Target, a bacterial L-rhamnose mutarotase: MKRKASIMFVHQDKYEEYKQRHDDIWPEMAEALKAHGAHHYSIFLDEETGRLFAYLEIEDEEKWRKMADTEVCQRWWKSMAPLMKTNSDFSPVAIDLKEVFYLD

Starting antibody Fv (each chain numbered sequentially; H: marks heavy, L: light, and no prefix the target): VH: QVQLLESGGKLVKPGGSLRLSCAASGFTFSDSSMIWIRQAPGKGLEWISYIFGRSNVKIYADSLMGRFTISRDNAKNSLYLQMNSLRTEDTAVYYCARDSFNNDDDDDEPEYSVHWGQGTLVTVSS VL: DIVMTQSPLSLPVTPGEPASISCRSSQSLLGSDGTVLVEWYLQKPGQSPQLLIYLNSYRASGVPDRFSGSGSGTDFTLKISRVEAEDAGVYYCMQFSPYGYTFGGGTKVEIK

Predicted complex (target, then binder):
Amino acid sequence: MKRKASIMFVHQDKYEEYKQRHDDIWPEMAEALKAHGAHHYSIFLDEETGRLFAYLEIEDEEKWRKMADTEVCQRWWKSMAPLMKTNSDFSPVAIDLKEVFYLD
Amino acid sequence: QVQLLESGGKLVKPGGSLRLSCAASGFTFSDSSMIWIRQAPGKGLEWISYIFGRSNVKIYADSLMGRFTISRDNAKNSLYLQMNSLRTEDTAVYYCARDSFNNDDDDDEPEYSVHWGQGTLVTVSS
Amino acid sequence: DIVMTQSPLSLPVTPGEPASISCRSSQSLLGSDGTVLVEWYLQKPGQSPQLLIYLNSYRASGVPDRFSGSGSGTDFTLKISRVEAEDAGVYYCMQFSPYGYTFGGGTKVEIK
């Protein structure tokens, strides 16, 4: 499996709602994430800056890329867009991070 | 400026076929999800089809199963609707539309918008 | 498919007065996280539709704050706190779900 990390951005007045929305994530969204090969998906918030640090492990890059092409992901992105910085296609603005250390 | 211009609407006999086009400008077409909607004269809005920008995945209204096909040509910034086996109840103004969020780089407030074309009239009549 | 039923069909309103438009879905539109995927559109005479409200309660860009959306489950409402002459037209609710998109039948708002 490949490890991936990225930074996303939640609006400062939306921290509590962001957490609640994920605590109660749609069952069909959770199923789609797993079906597209996501494992050990964690999101951490830096409350001073609004940066979200996402970490996950994926089975395959191409399989994971197709997650964005699901109707459930599009609905989820549209529903989350008021809480965070987004691109014009509703996807979260994200900065991919380079892995610089791994200890098994 | 987002601009959408539908074309190809005309008078067609029942059982006939017609292809509609939607010319797009002012945004990155290849990444955009696009929609066809129609409105029969004096009636309400009816969704027809949705195509995702990234995957070419397509969904259709159940009432139109097998008769209509959505497609896109990213090189020409064009969306298409192929309509076959046309019926009199398919008489309508046909709109293309684009879902998007508009974000300025320094703007923390996301903006959801749906941009609609002006429509093209399809008349199905003997 | 999910059916969206609007009422009233026609709504004559005196300028400056409030207006209320109802939309009812055949199934609950409430997500497990509390999200409601309902939109409201206005089609003014001779124009393409324009988005007013998304996610049940968020105003689209440029929409005056006299427009508000609310509701949960199967019952949704668009309110106009003080109707103006430019608000005349046909209002549509819309939902999107895994089964596609469905519009309500429309409510014609007329200024008296």
């Amino acid at each position: 499996m490949k490890r991936k990390a990225s930074i996303m951005f939640v609006h400062q007045d939306k921290y509590e709602e962001y957490k609640q929305r994920h605590d109660d994530i749609w069952p069909e969204m959770a199923e789609a994430l797993k079906a597209h090969g996501a494992h050990h998906y964690s999101i951490f918030l830096d409350e001073e800056t609004g940066r979200l640090f996402a970490y996950l492990e994926i089975e395959d890059e191409e399989k994971w890329r197709k997650m964005a092409d699901t109707e459930v992901c599009q609905r989820w992105w549209k529903s989350m867009a008021p809480l965070m910085k987004t691109n014009s296609d509703f996807s979260p603005v994200a900065i991919d991070l380079k892995e610089v250390f791994y200890l098994d | 400026q987002v601009q959408l211009l539908e074309s190809g609407g005309k008078l067609v006999k029942p059982g006939g076929s017609l292809r509609l086009s939607c010319a797009a400008s002012g945004f990155t077409f290849s990444d955009s999800s696009m929609i066809w909607i129609r409105q029969a004269p004096g009636k309400g809005l009816e969704w027809i089809s949705y195509i995702f920008g990234r995957s070419n995945v397509k969904i259709y209204a159940d009432s139109l199963m097998g008769r209509f096909t959505i497609s896109r040509d990213n090189a020409k910034n064009s969306l298409y609707l192929q309509m076959n086996s046309l019926r009199t109840e398919d008489t309508a103004v046909y709109y293309c539309a684009r879902d998007s969020f508009n974000n300025d780089d320094d703007d923390d407030e996301p903006e959801y918008s749906v941009h609609w074309g002006q429509g093209t009239l399809v008349t199905v009549s003997s | 498919d999910i059916v969206m039923t609007q009422s009233p069909l026609s709504l004559p309103v005196t300028p400056g007065e409030p207006a209320s438009i109802s939309c009812r879905s055949s199934q609950s539109l409430l997500g497990s996280d509390g999200t409601v995927l309902v939109e409201w559109y206005l089609q003014k005479p001779g124009q393409s539709p324009q988005l007013l409200i998304y996610l049940n309660s968020y105003r689209a860009s440029g929409v005056p704050d006299r427009f508000s959306g609310s509701g949960s489950g199967t019952d949704f409402t668009l309110k106009i706190s003080r109707v103006e002459a430019e608000d005349a037209g046909v209002y549509y609710c819309m939902q999107f779900s895994p089964y596609g998109y469905t519009f309500g039948g429309g409510t014609k708002v007329e200024i008296k």

All structures and binding effects here were computed rather than measured, and may be mistaken.

## Candidate 1

H:D99E was paired with L:D33G. H:D99 had formed a salt bridge with K78 and touched F90. L:D33, in CDR-L1, had formed a salt bridge with R21 and hydrogen bonds with Q20, D24 and W26.

The pair was predicted to be very harmful relative to the starting design. No reliable pose emerged, plausibly because glycine dismantled the network around R21, although H:D99E may have contributed.

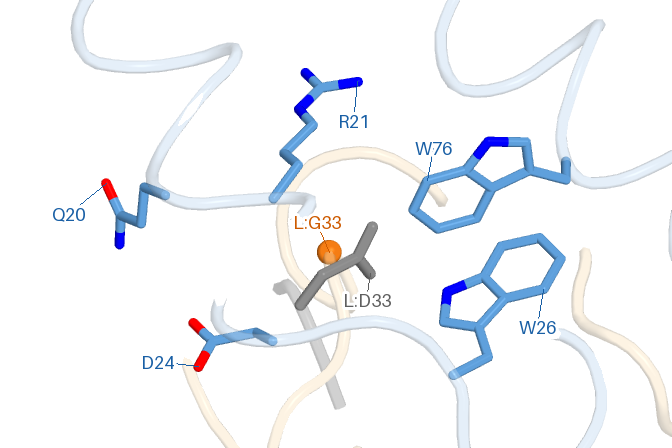
L:D33G is shown near Q20, R21, D24 and W26, with the old side chain gray, the new orange and target residues blue. These views use one predicted model apiece and draw its polar contacts as dashes; only those that persist from model to model count as bonds in the text.

## Candidate 2

L:L30Q and L:G31A altered CDR-L1, where L:L30 had made no stable contact and L:G31 had only grazed W26.

These mutations were predicted to be helpful, and the candidate became the running best. L:A31 packed against W26, L:Q30 stayed out of contact, and H:D108 and H:P110 lost target residue H11. A methyl group against the indole could explain the gain, but neither mutation was tested alone.

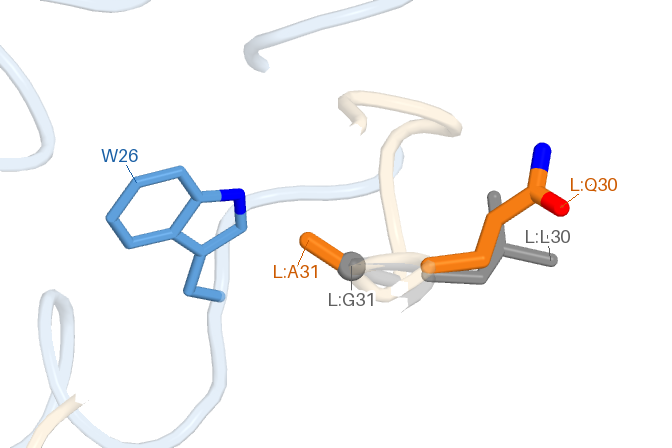
L:G31A and L:L30Q are shown with W26.

## Candidate 3

H:F101I, L:D33E and L:F96D came together. H:F101 had rested on A81 and F90, with a backbone hydrogen bond to S88. L:D33 had held the R21 region, and L:F96 had touched K78.

The combination was predicted to be harmful. L:D96 gained a salt bridge with K78, but H:I101 lost the S88 bond and L:E33 kept no stable contact. Glutamate preserved the charge but was probably too long for the site.

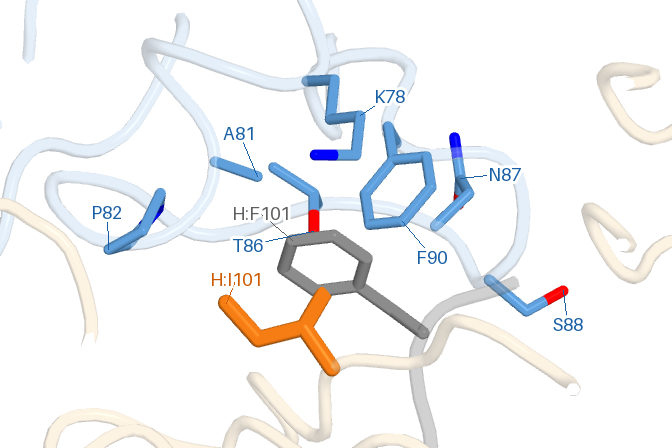
H:F101I is shown with A81, P82, S88 and F90.

## Candidate 4

H:F101Y added a hydroxyl to the ring lying on A81 and F90, while L:D33N neutralized the partner of R21.

Together they were predicted to be severely harmful, and the binder could not be placed with confidence. The missing charge was a reasonable suspect, though there were no contacts to check.

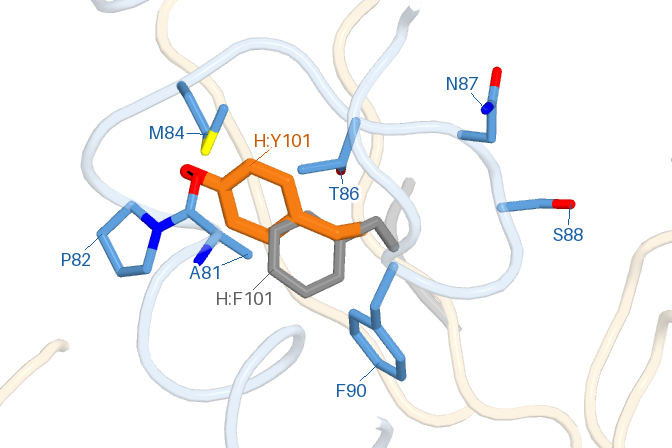
H:F101Y is shown among A81, T86, S88 and F90.

## Candidate 5

H:S100D and L:L55E introduced two acids. H:S100 had skimmed S88 and F90, and L:L55 had packed against S79 and P82.

The predicted effect was very harmful. L:E55 formed a salt bridge with R21 but also approached E17, H:D100 found no partner, and H:F101 lost its S88 bond. Charge repulsion and a disturbed CDR-H3 may have outweighed the new ion pair.

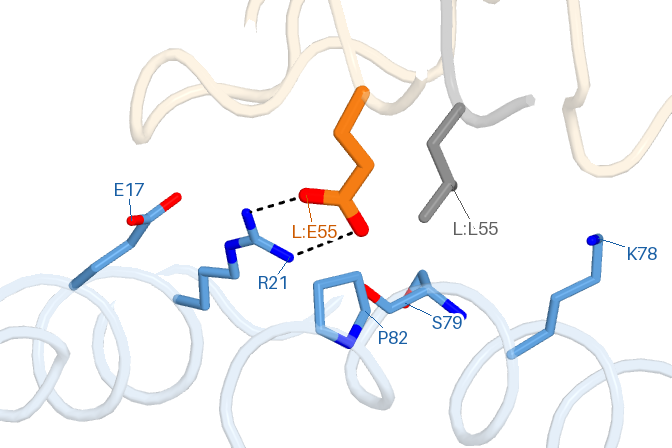
L:L55E is shown with E17, R21, S79 and P82.

## Candidate 6

The mutations were H:P110Y, L:L55S and L:Y58V. H:P110 had lacked stable contacts in the running best, whereas both CDR-L2 residues had covered P82, and L:L55 also S79.

This set was predicted to be strongly harmful. The binder shifted, and H:Y110 reached target residues H11 and K14. The smaller light-chain residues largely let go of P82, suggesting that its hydrophobic cover mattered.

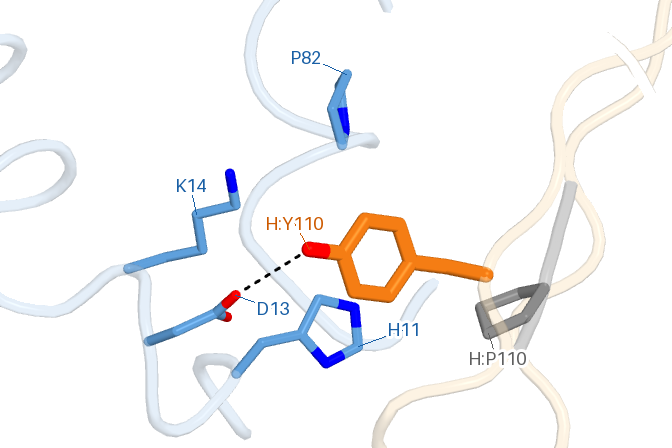
H:P110Y is shown near target residues H11 and K14, with the old binder laid onto the new pose.

## Candidate 7

H:F101Y was combined with H:Y112Q and L:V38L. Both heavy-chain rings had touched F90, while L:V38 had made no lasting contact.

The changes were predicted to be harmless but no real gain, so the running best stayed. H:Y101 added a hydrogen bond to the A81 backbone and packing against T86 and S88, and H:Q112 still met F90. This tolerance of tyrosine pointed to L:D33N as the problem in candidate 4.

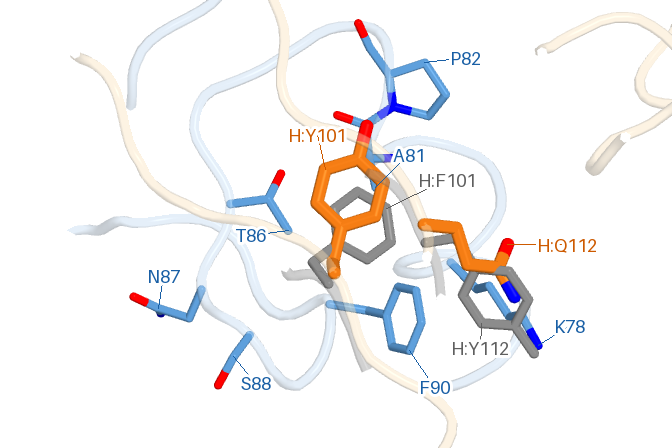
H:F101Y and H:Y112Q are shown with A81, T86, S88 and F90.

## Candidate 8

H:Y112L replaced a ring resting on F90, and L:D33V replaced the aspartate bound to R21 and W26.

Modelling rated the pair very harmful. L:V33 held none of the aspartate's contacts, and H:L112 hardly reached F90. Valine's side chain can form neither salt bridges nor hydrogen bonds, which likely explained much of the loss.

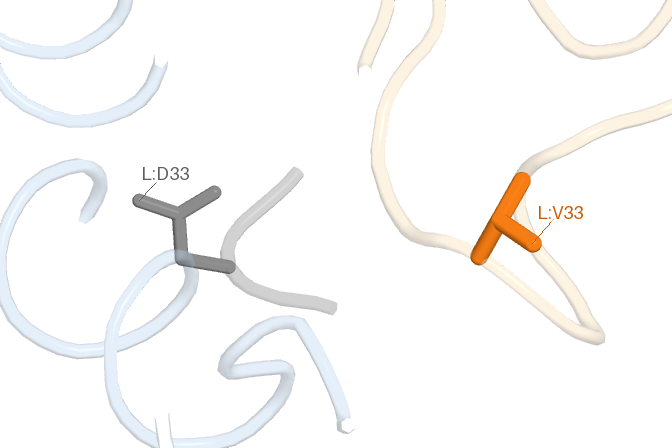
L:D33V is shown with the old binder laid onto the new pose and no target residue close enough to draw.

## Candidate 9

L:D33G and L:T35S shortened two partners of R21. L:T35 had hydrogen-bonded to it and packed against W26 and S79.

The result was predicted to be highly harmful, with no dependable pose. L:D33G was the only mutation shared with candidate 1, making it the likelier cause.

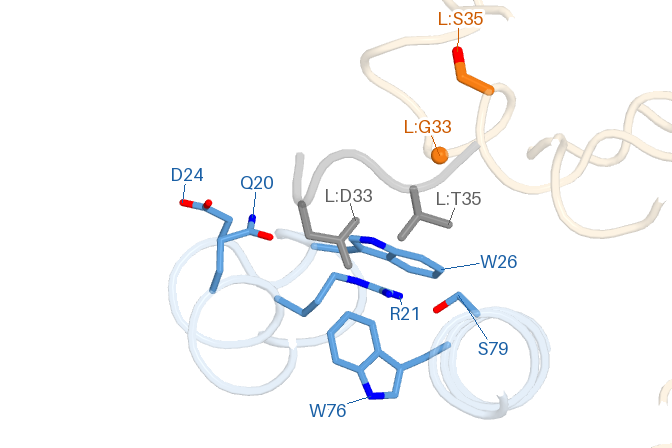
L:D33G and L:T35S are shown near R21, D24, W26 and S79, with the variant laid onto the earlier design's pose.

## Candidate 10

L:A31G removed the methyl group on W26, and L:P98K replaced a CDR-L3 proline that had leaned on R75.

Predicted to be harmless and about level with the running best, the pair was not kept. L:G31 only brushed W26, as L:K98 did E28, E71 and R75. Neither packing contact seemed essential, which weakened the case for alanine alone explaining candidate 2.

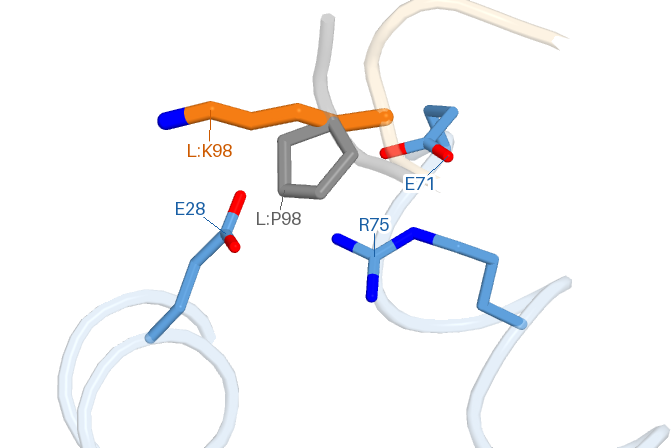
L:P98K is shown with E28, E71 and R75.

## Candidate 11

H:S33N, H:F101Y and L:T35V were tried together. H:S33 had grazed Q74, H:F101 had engaged A81, S88 and F90, and L:T35 had contacted R21, W26 and S79.

The trio was predicted to be helpful and became the running best. H:Y101 again bonded to the A81 backbone and reached T86. L:V35 traded the R21 hydrogen bond for packing, and H:N33 lightly touched D89 and F90. Tyrosine had made the same contacts without a net gain in candidate 7, so it could not take sole credit.

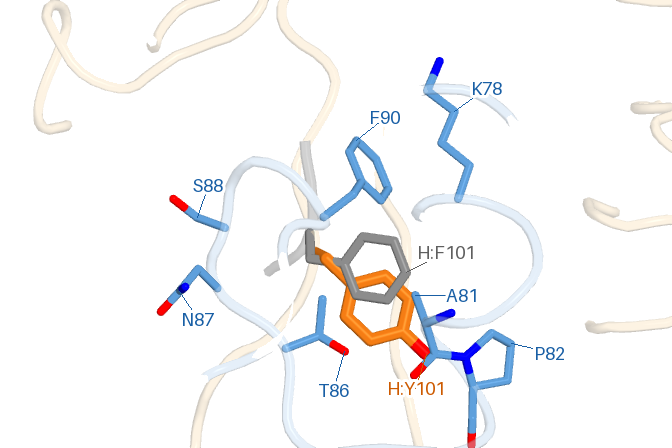
H:F101Y is shown beside A81, T86, S88 and F90.

## Candidate 12

L:L55T changed the leucine on S79 and P82, and L:P98E changed the proline on R75.

This pairing was predicted to be harmful. L:T55 lost both contacts, and L:E98 lay close to the similarly charged E28. Lost packing, repulsion or both could have been responsible.

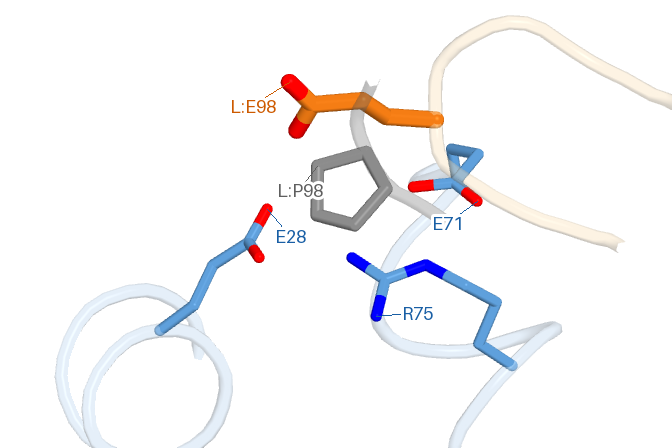
L:P98E is shown with E28, E71 and R75.

## Candidate 13

H:Y101F and L:Q30L, both reversions, accompanied L:D33G. H:Y101 had bonded to A81, L:Q30 had lacked a partner, and L:D33 had held Q20, R21, D24 and W26.

The prediction was a very harmful change. As in the earlier candidates with L:G33, no trustworthy pose was found, again implicating loss of the aspartate.

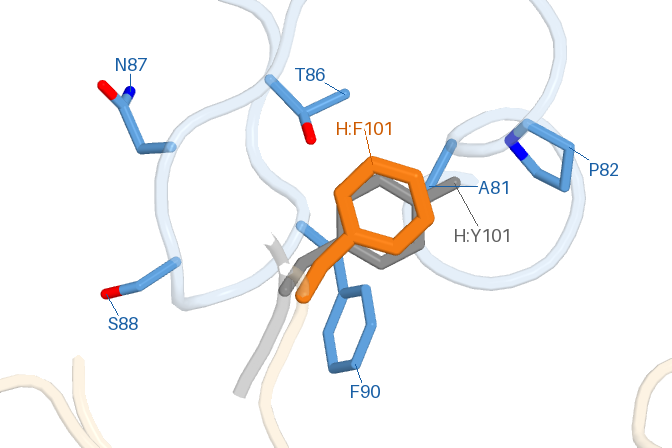
H:Y101F is shown with A81, T86, S88 and F90.

## Candidate 14

H:Y50N and H:S100V altered two residues at the edge of F90. H:Y50 had also brushed K78, and H:S100 had brushed S88.

The two were predicted to be harmful together. H:V100 packed against S88, but H:N50 fell out of contact, H:R54 lost its bonds to D89 and S91, and H:Y101 left T86. The added packing perhaps came at the expense of nearby polar contacts.

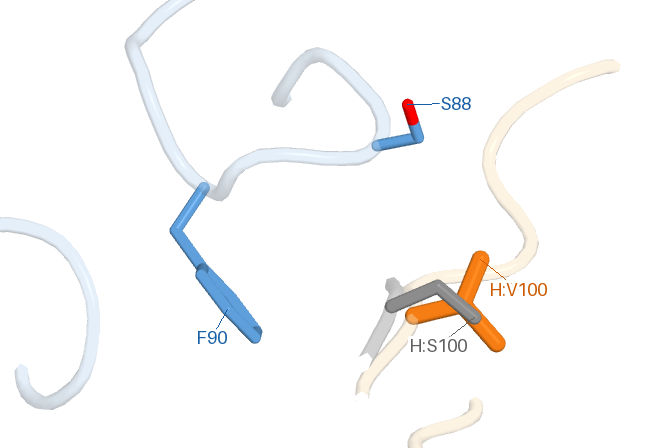
H:S100V is shown with S88 and F90.

## Candidate 15

This candidate carried H:D31P, H:Y101F and L:S32N. H:D31 had grazed D89, H:Y101 had bonded to A81, and L:S32 had hydrogen-bonded to the backbone of D24, I25 and W26.

A harmful effect was predicted. H:F101 lost the A81 bond and T86 packing, L:N32 lost the W26 bond while meeting P27, and H:P31 still grazed D89. Either missing hydroxyl may have mattered.

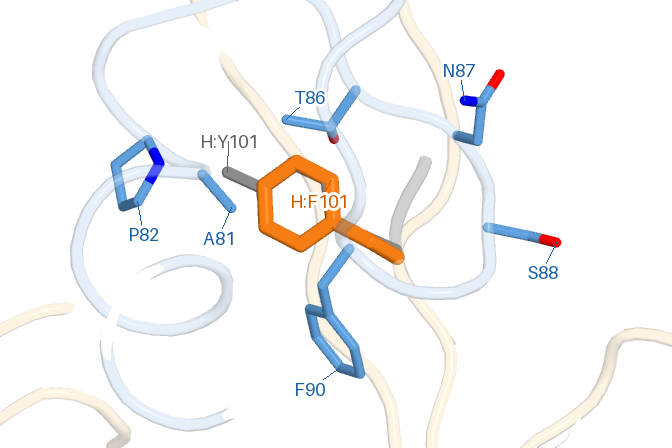
H:Y101F is shown near A81, P82, S88 and F90.

## Candidate 16

H:V57T replaced a CDR-H2 valine packed against D69, and L:P98K replaced the proline on R75.

The pair was predicted to be helpful and became the running best. H:T57 only skimmed D69, and L:K98 only skimmed E71 and R75, while H:F52 gained packing against E71 and L:L37 against W26. Lysine may have suited the acidic surroundings, but it had brought no net gain in candidate 10, and the contacts did not clearly explain the result.

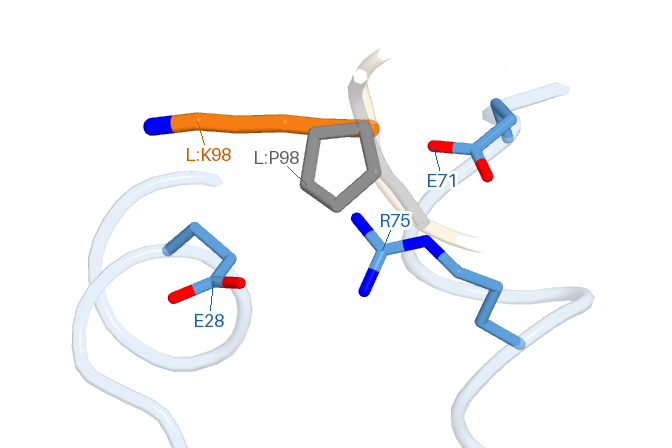
L:P98K is shown beside E28, E71 and R75.

## Final design

Candidate 16 was the overall best, predicted to be far better than the start and with a confidently modelled interface. It carried H:S33N, H:V57T, H:F101Y, L:L30Q, L:G31A, L:T35V and L:P98K.

Final sequence: VH: QVQLLESGGKLVKPGGSLRLSCAASGFTFSDSNMIWIRQAPGKGLEWISYIFGRSNTKIYADSLMGRFTISRDNAKNSLYLQMNSLRTEDTAVYYCARDSYNNDDDDDEPEYSVHWGQGTLVTVSS VL: DIVMTQSPLSLPVTPGEPASISCRSSQSLQASDGVVLVEWYLQKPGQSPQLLIYLNSYRASGVPDRFSGSGSGTDFTLKISRVEAEDAGVYYCMQFSKYGYTFGGGTKVEIK

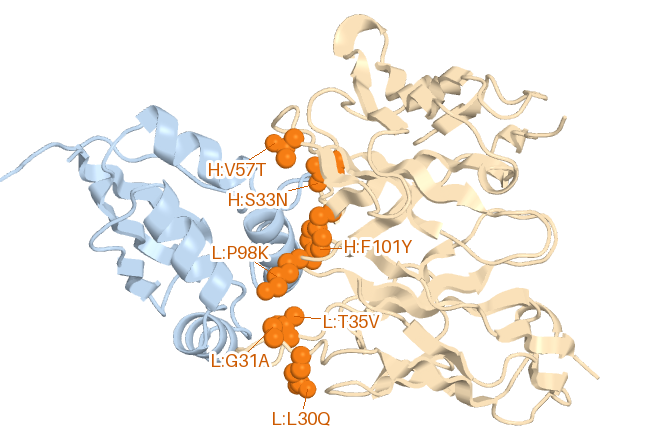
The final complex is shown with the target pale blue, the binder pale orange and side chains that differ from the start as orange spheres.

## What the target wants

The predictions most consistently favored aspartate at L:33, facing R21 and W26; every candidate with glycine, glutamate, asparagine or valine there fared worse. With less certainty, since mutations always came in groups, they favored serine at L:32 for bonds to the target backbone, and leucine at L:55 with tyrosine at L:58 to cover P82.

On the heavy chain, they favored an aromatic ring at H:101 against A81 and F90, preferably tyrosine for its extra hydrogen bond. The best design also kept salt bridges from H:D99 to K78 and from H:R54 to D89.

L:31 accepted glycine or alanine, L:35 threonine or valine, and L:98 proline or lysine. The predictions argued against shrinking the side chains over P82, placing acids near E17 or E28, and giving up established hydrogen bonds for an isolated new contact.